# An antibody Fv against a Burkholderiaceae helix-turn-helix transcriptional regulator

The starting design was an antibody Fv that sat against a helix-turn-helix transcriptional regulator from Burkholderiaceae, mainly through its VH loops.

Target sequence: MVTAASRCGLRPRKAAEFIGVGLSTFWRYTKTREDFPKGVPLARNVTVFFEDELRTWLNNQADKQRAVGA

Starting design: VH: EVQLQQSGPGLVKPSQTLSLTCAISGDSVSNEDVWWNWIRQSPSRGLEWLGRTFYDPDPFNDYAVSVKSRITINPDTSKNQFSLQLNSVTPEDTAVYYCAREVAKSDEYSYRDTIDVWGQGTMVTVSS VL: QAVVTQPASVSGSPGQSITISCTGTSSDIGGGDYVSWYQQHPGKAPKLIIYENSKRPSGISYRFSGSKSGNTASLTISGLQAEDEANYYCSSDYRTVSFGGGTKVTVL

Predicted structure:
Amino acid sequence: MVTAASRCGLRPRKAAEFIGVGLSTFWRYTKTREDFPKGVPLARNVTVFFEDELRTWLNNQADKQRAVGA
Amino acid sequence: EVQLQQSGPGLVKPSQTLSLTCAISGDSVSNEDVWWNWIRQSPSRGLEWLGRTFYDPDPFNDYAVSVKSRITINPDTSKNQFSLQLNSVTPEDTAVYYCAREVAKSDEYSYRDTIDVWGQGTMVTVSS
Amino acid sequence: QAVVTQPASVSGSPGQSITISCTGTSSDIGGGDYVSWYQQHPGKAPKLIIYENSKRPSGISYRFSGSKSGNTASLTISGLQAEDEANYYCSSDYRTVSFGGGTKVTVL
Repeated sequence: MVTAASRCGLRPRKAAEFIGVGLSTFWRYTKTREDFPKGVPLARNVTVFFEDELRTWLNNQADKQRAVGA
Repeated sequence: EVQLQQSGPGLVKPSQTLSLTCAISGDSVSNEDVWWNWIRQSPSRGLEWLGRTFYDPDPFNDYAVSVKSRITINPDTSKNQFSLQLNSVTPEDTAVYYCAREVAKSDEYSYRDTIDVWGQGTMVTVSS
Repeated sequence: QAVVTQPASVSGSPGQSITISCTGTSSDIGGGDYVSWYQQHPGKAPKLIIYENSKRPSGISYRFSGSKSGNTASLTISGLQAEDEANYYCSSDYRTVSFGGGTKVTVL
């Protein structure tokens, strides 16, 4: 559906909303989950997360949940 | 005021399991903005972070690589406490063990966390 | 794993200022990690004295100040007093918590 040429960058608050967690939980994932998408610094105090990477991460968590439970 | 009260035995034999408990007053072990930590201190190693737990309906644990295969940290919401279990101890595990609260703050720009409250410490000696 | 380095000891006379360094790498302290500082008197638990590089918790004397530049964080104690004689630890939190080796401060 989304091509590489049309990637959407989300600021941290919007990125957290996209995956359905609070902002503090979102940041905690960036520090603690090795497979969690890396933020891209565009400028001082401006970091974005790509929507497609967040979606991929969510799908991988769903697959792990069904295989292992969590 | 948040206070942490530790309990547990001070002498453990080699190959046994070290077990300590940290009781929390003035906060909740299920606080979504808080990590609950265990840290130990010895003359040879200084302060050594062992691990932390975060309650997110189920516990999420983060353990130091050096002890990851032997450590378990468990929150207990009914007693408002959290525990440390360290299996297969050796004399090198002799240390003062501390529990500690780590408060997280976040905004659009950053995530900042701080260990701000420490338990009183429990001296644990591992000896035959 | 982040490794932060402190001098083993620092000494000063009453009334002087001393500075304790905490040196890491561009991946941790230099990369934006926040540094905390702890004071520990013999037989006592560590006490937080500086957080977020330079902030003081309520009840901590303004004689304690913190700063960070490049890969190095610094704790400065001005107007040195006898009760400042203690061990001082820095910490950073890059994926996991790392403590410096500690600095013993002696008041001459």

VH loops covered the target's helical W27, R28, K31 and T32, and CDR-H3 also reached target R11, R13 and N45. VL added a hydrogen bond to target K31. Numbering is sequential along each chain. All structures here were modelled, so every effect on binding is a prediction, not a measurement.

1. The edit was Y to E at VH position 111, in CDR-H3, where the tyrosine packed on target W27, R28 and K31. In the complex, this was predicted to reduce affinity. The variant could not be placed reliably. Glutamate's charge might seem to suit these basic neighbours, but it probably could not replace the ring's packing.

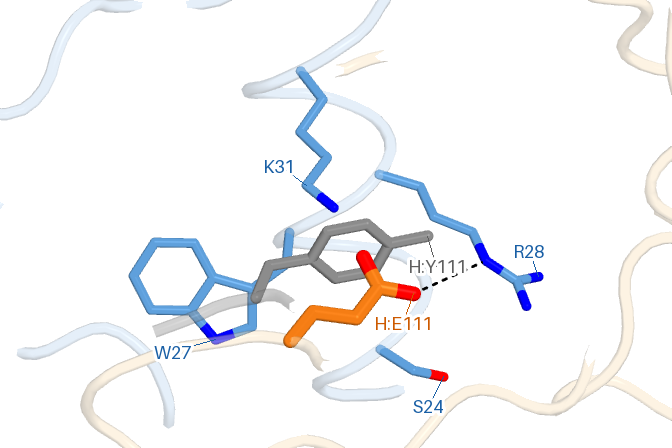
VH Y111E beside target S24, W27, R28 and K31, with the old side chain gray, the new one orange and target residues blue. These views use one predicted model apiece and draw its polar contacts as dashes; some don't hold up in repeat predictions, and the text doesn't count them.

2. The edit was D to N at VH position 56, a CDR-H2 residue then without steady target contact. Predicted affinity stayed about level with the running best. Asparagine made no steady contact either, suggesting that the charge mattered little in this pose. D56 stayed.

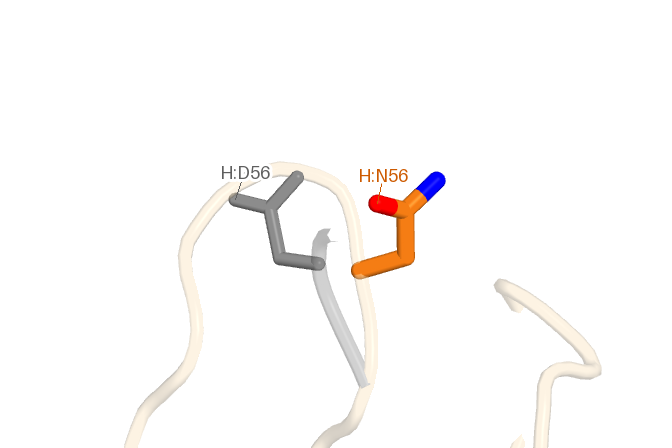
VH D56N, with the old binder laid onto the new pose and no target residue near enough to draw.

3. The edit was D to N at VH position 58, also in CDR-H2 and without a regular partner on the target. The computed outcome was roughly flat for binding. The amide found no partner either, and the starting design remained the running best.

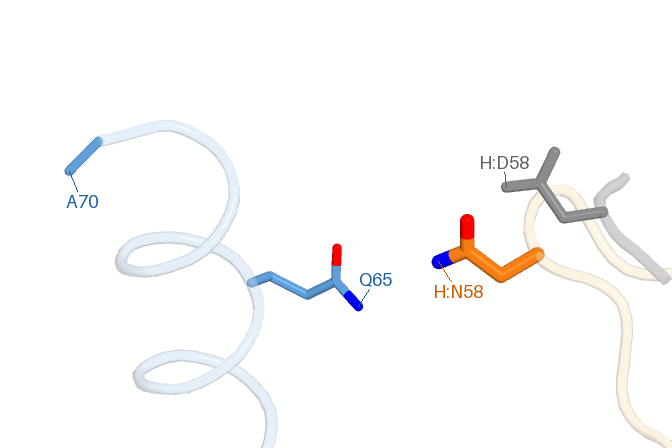
VH D58N with target Q65 and A70.

4. The edit was Y to R at VH position 111, replacing the ring that lay against target W27, R28 and K31. In silico, affinity improved greatly over the running best, and the edit was carried forward. Arginine packed on target W27 and K31 and hydrogen-bonded to target T30. Its long stem and polar tip apparently outweighed the like charge of nearby K31. VH W35 and R52 gained packing on that lysine and VH F54 on target T32, while VH E108 lost target R11 and P12.

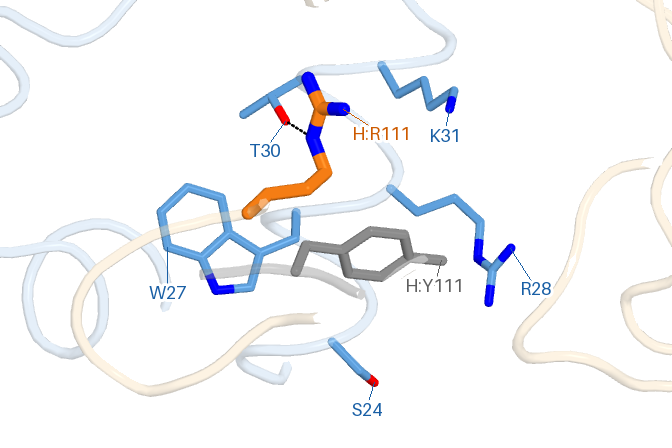
VH Y111R with target S24, W27, R28, T30 and K31.

5. The edit was E to F at VH position 108, in CDR-H3, where glutamate formed a salt bridge with target R13. The modelled variant looked like a much worse binder than the running best. No dependable pose emerged, plausibly because a neutral ring could not replace the charge pair.

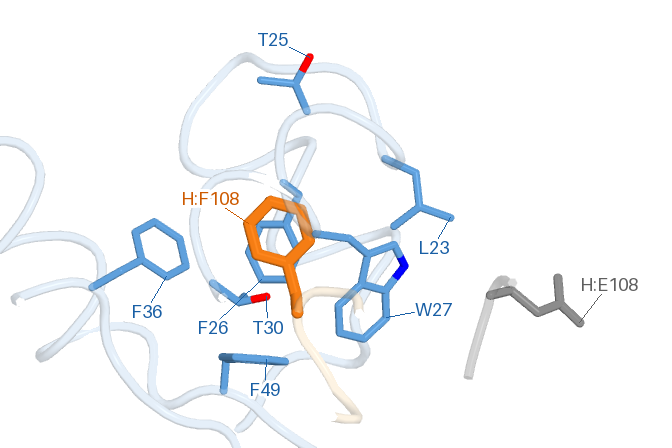
VH E108F laid onto the earlier pose, with target L23, T25, F26, W27, T30, F36 and F49.

6. The edit was Y to F at VL position 94, whose CDR-L3 ring rested on K38 in a target loop. Compared with the running best, it produced far looser predicted binding. Its placement was uncertain. Only a hydroxyl was removed, and the known contacts did not explain so large a loss.

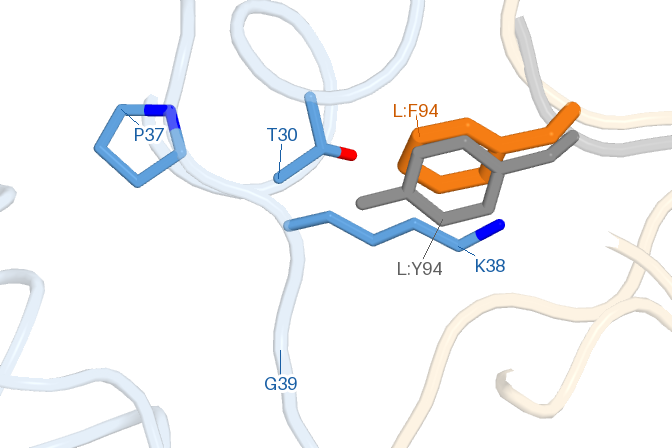
VL Y94F laid onto the earlier pose, with target T30, P37, K38 and G39.

7. The edit was R to Y at VL position 95, in CDR-L3, where arginine lay against target K31 and E34. This was computed to be a strongly affinity-reducing change. The model settled on no trustworthy arrangement. A rigid, neutral ring may have fitted poorly where a flexible cation had sat beside acidic E34.

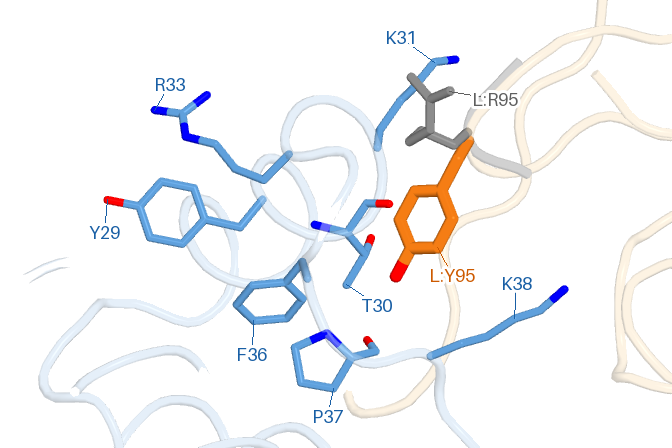
VL R95Y laid onto the earlier pose, with target Y29, T30, K31, R33, F36, P37 and K38.

8. The edit was W to F at VH position 35, in CDR-H1, where tryptophan packed on target K31. Predicted affinity rose, and this variant became the running best. Phenylalanine packed on both target K31 and T32. Hydrogen bonds appeared from the VH Y55 backbone to target R28 and between VL R95 and target K31, so the smaller ring may have let the helix seat more snugly.

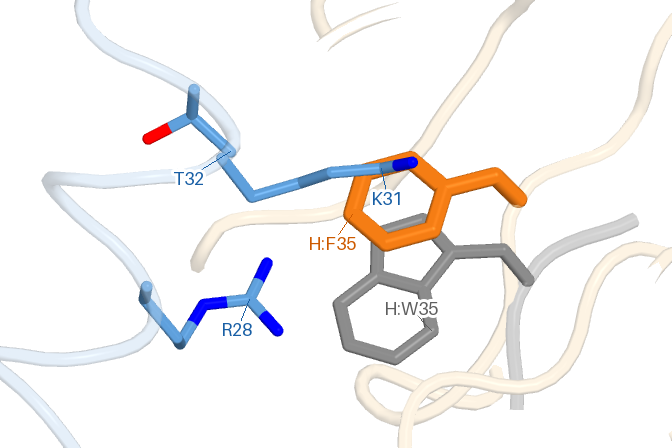
VH W35F with target R28, K31 and T32.

9. The edit was F to L at VH position 54, a CDR-H2 ring resting on target T32. The computed outcome was strongly negative for binding. Leucine only grazed target R28 and T32. Despite new contacts elsewhere, the VH E32 and Y55 backbones lost their bonds to R28, as did VH R111 to target W27. The flat ring probably supported the helix's position.

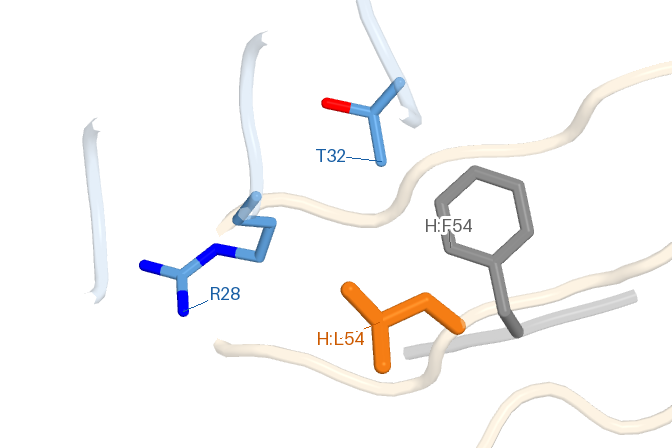
VH F54L with target R28 and T32.

10. The edit was K to R at VH position 105, a CDR-H3 residue with no lasting target contact. In silico, affinity declined relative to the running best. Arginine also stayed clear of the target, so any effect was presumably indirect. VH F54 and F60 gained packing, but VH R52 and Y55 lost hydrogen bonds to target K31 and R28, respectively.

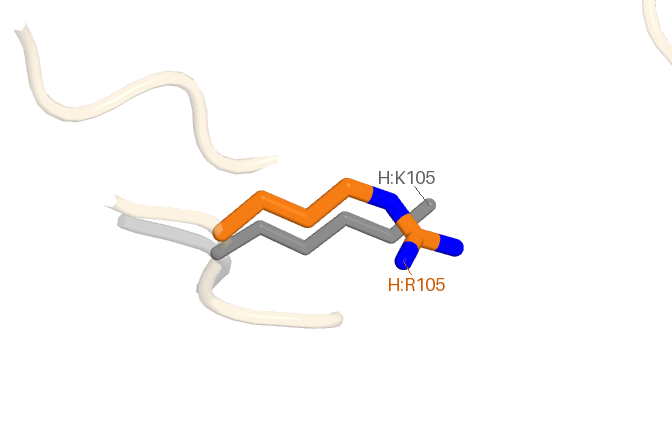
VH K105R, with no target residue close enough to show.

11. The edit was E to D at VH position 108, the salt-bridge partner of target R13. The variant looked like a far worse binder than the running best in the model. Aspartate paired with target R11 instead and bonded to the backbone of R13, while VH Y55 and D56 lost contacts with target R28. Together with the phenylalanine result, this suggested that both charge and reach mattered.

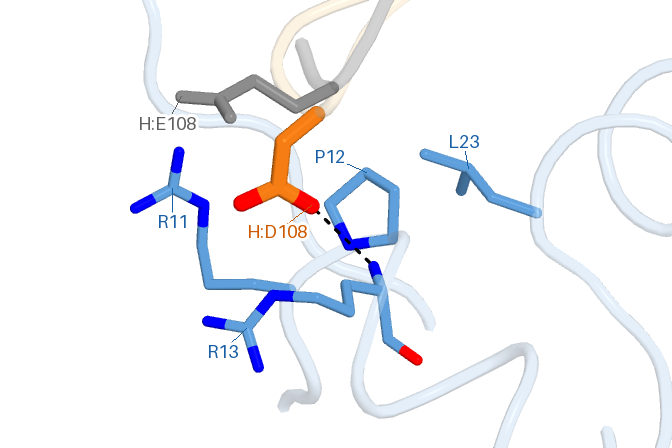
VH E108D with target R11, P12, R13 and L23.

12. The edit was R to K at VL position 95, which now hydrogen-bonded with target K31 and packed on it and on target E34. It produced looser predicted binding than the running best. Lysine still packed on K31, but left E34 and bonded to the backbone of target T30 and R33. Positive charge alone was apparently not enough, and arginine's broad tip probably fitted better than either lysine or tyrosine.

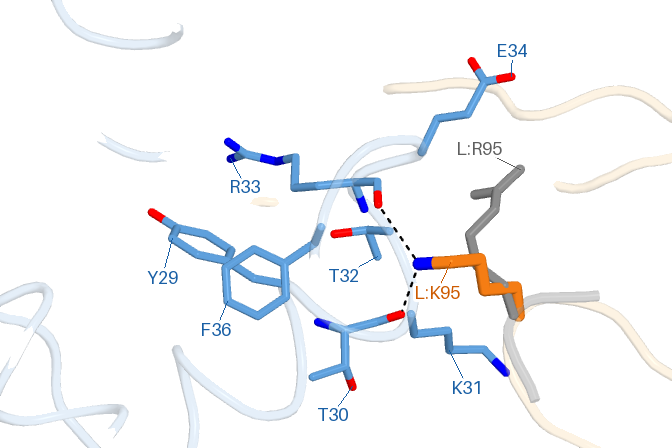
VL R95K with target Y29, T30, K31, T32, R33, E34 and F36.

13. The edit was G to R at VL position 30, in CDR-L1, which only brushed P41 on a target strand. The change was predicted to reduce affinity sharply. Arginine found no steady contact, and backbone bonds from VL S27 to target K38 and from VH E32 and Y55 to target R28 disappeared. The loop may have needed glycine's flexibility.

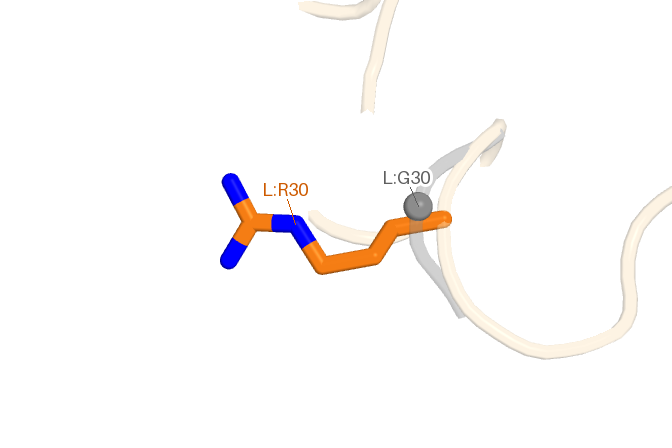
VL G30R, with the old binder laid onto the new pose and no target residue within drawing range.

14. The edit was E to R at VH position 32, in CDR-H1, whose backbone hydrogen-bonded to target R28. Computed affinity stayed about level with the running best. Arginine kept the same bond, which likely explained why reversing the side chain's charge mattered little. E32 was retained.

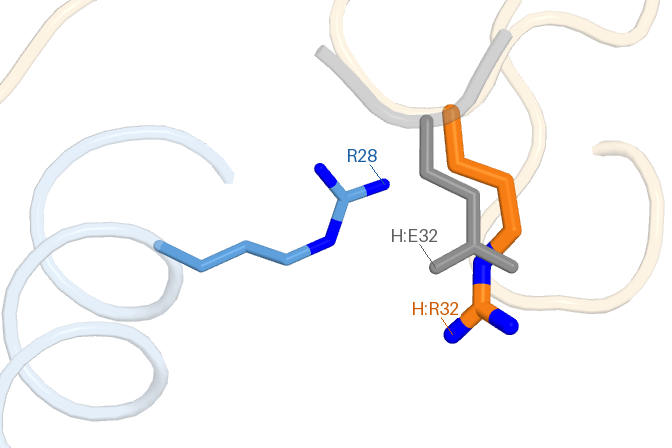
VH E32R with target R28.

15. The edit was G to F at VL position 32, another CDR-L1 glycine in faint contact with target P41. The computed outcome was heavily negative for binding. The ring packed on target K38, G39, V40, P41 and T47, but VH R52 and VL R95 lost hydrogen bonds to target K31, and VH D56 lost packing on target R28. The added bulk probably shifted the binder at the central helix.

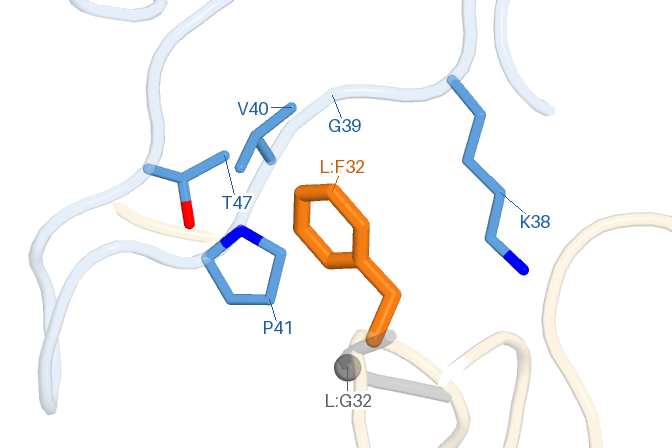
VL G32F with target K38, G39, V40, P41 and T47.

The overall best was variant 8, carrying VH Y111R and W35F. It was predicted to bind far better than the start, with a moderately confident interface.

Final design: VH: EVQLQQSGPGLVKPSQTLSLTCAISGDSVSNEDVFWNWIRQSPSRGLEWLGRTFYDPDPFNDYAVSVKSRITINPDTSKNQFSLQLNSVTPEDTAVYYCAREVAKSDEYSRRDTIDVWGQGTMVTVSS VL: QAVVTQPASVSGSPGQSITISCTGTSSDIGGGDYVSWYQQHPGKAPKLIIYENSKRPSGISYRFSGSKSGNTASLTISGLQAEDEANYYCSSDYRTVSFGGGTKVTVL

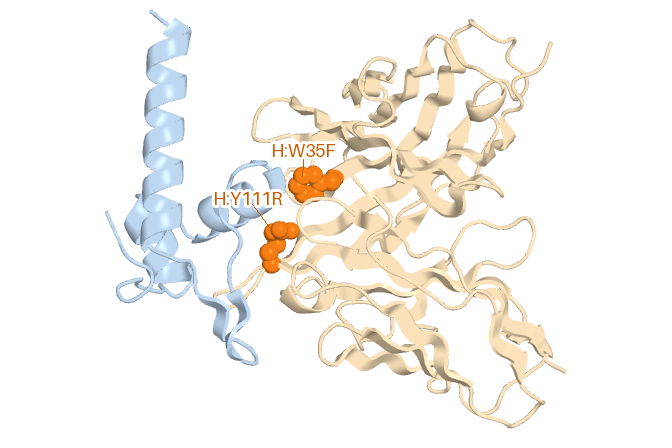
The final complex, with the target pale blue, the binder pale orange and the changed side chains as orange spheres.

The predictions favored a binder centred on the target helix from W27 to T32. Target K31 was the hub, forming salt bridges with VH E102, VH D113 and VL D93. Around it, the preferred side chains were arginine at VH 111 and VL 95 and phenylalanine at VH 35 and 54. At the edges, glutamate at VH 108 reached target R13, while VL Y94 and D33 met target K38. Target R28 took backbone hydrogen bonds and a salt bridge from VH D56, whose replacement was tried only before that contact appeared.

The predictions argued against an acid at VH 111, large side chains in place of VL G30 or G32, and even mild swaps at VH 54, 105 and 108 or VL 94 and 95. Extra packing at the rim was not favored when it came with lost contacts on the helix.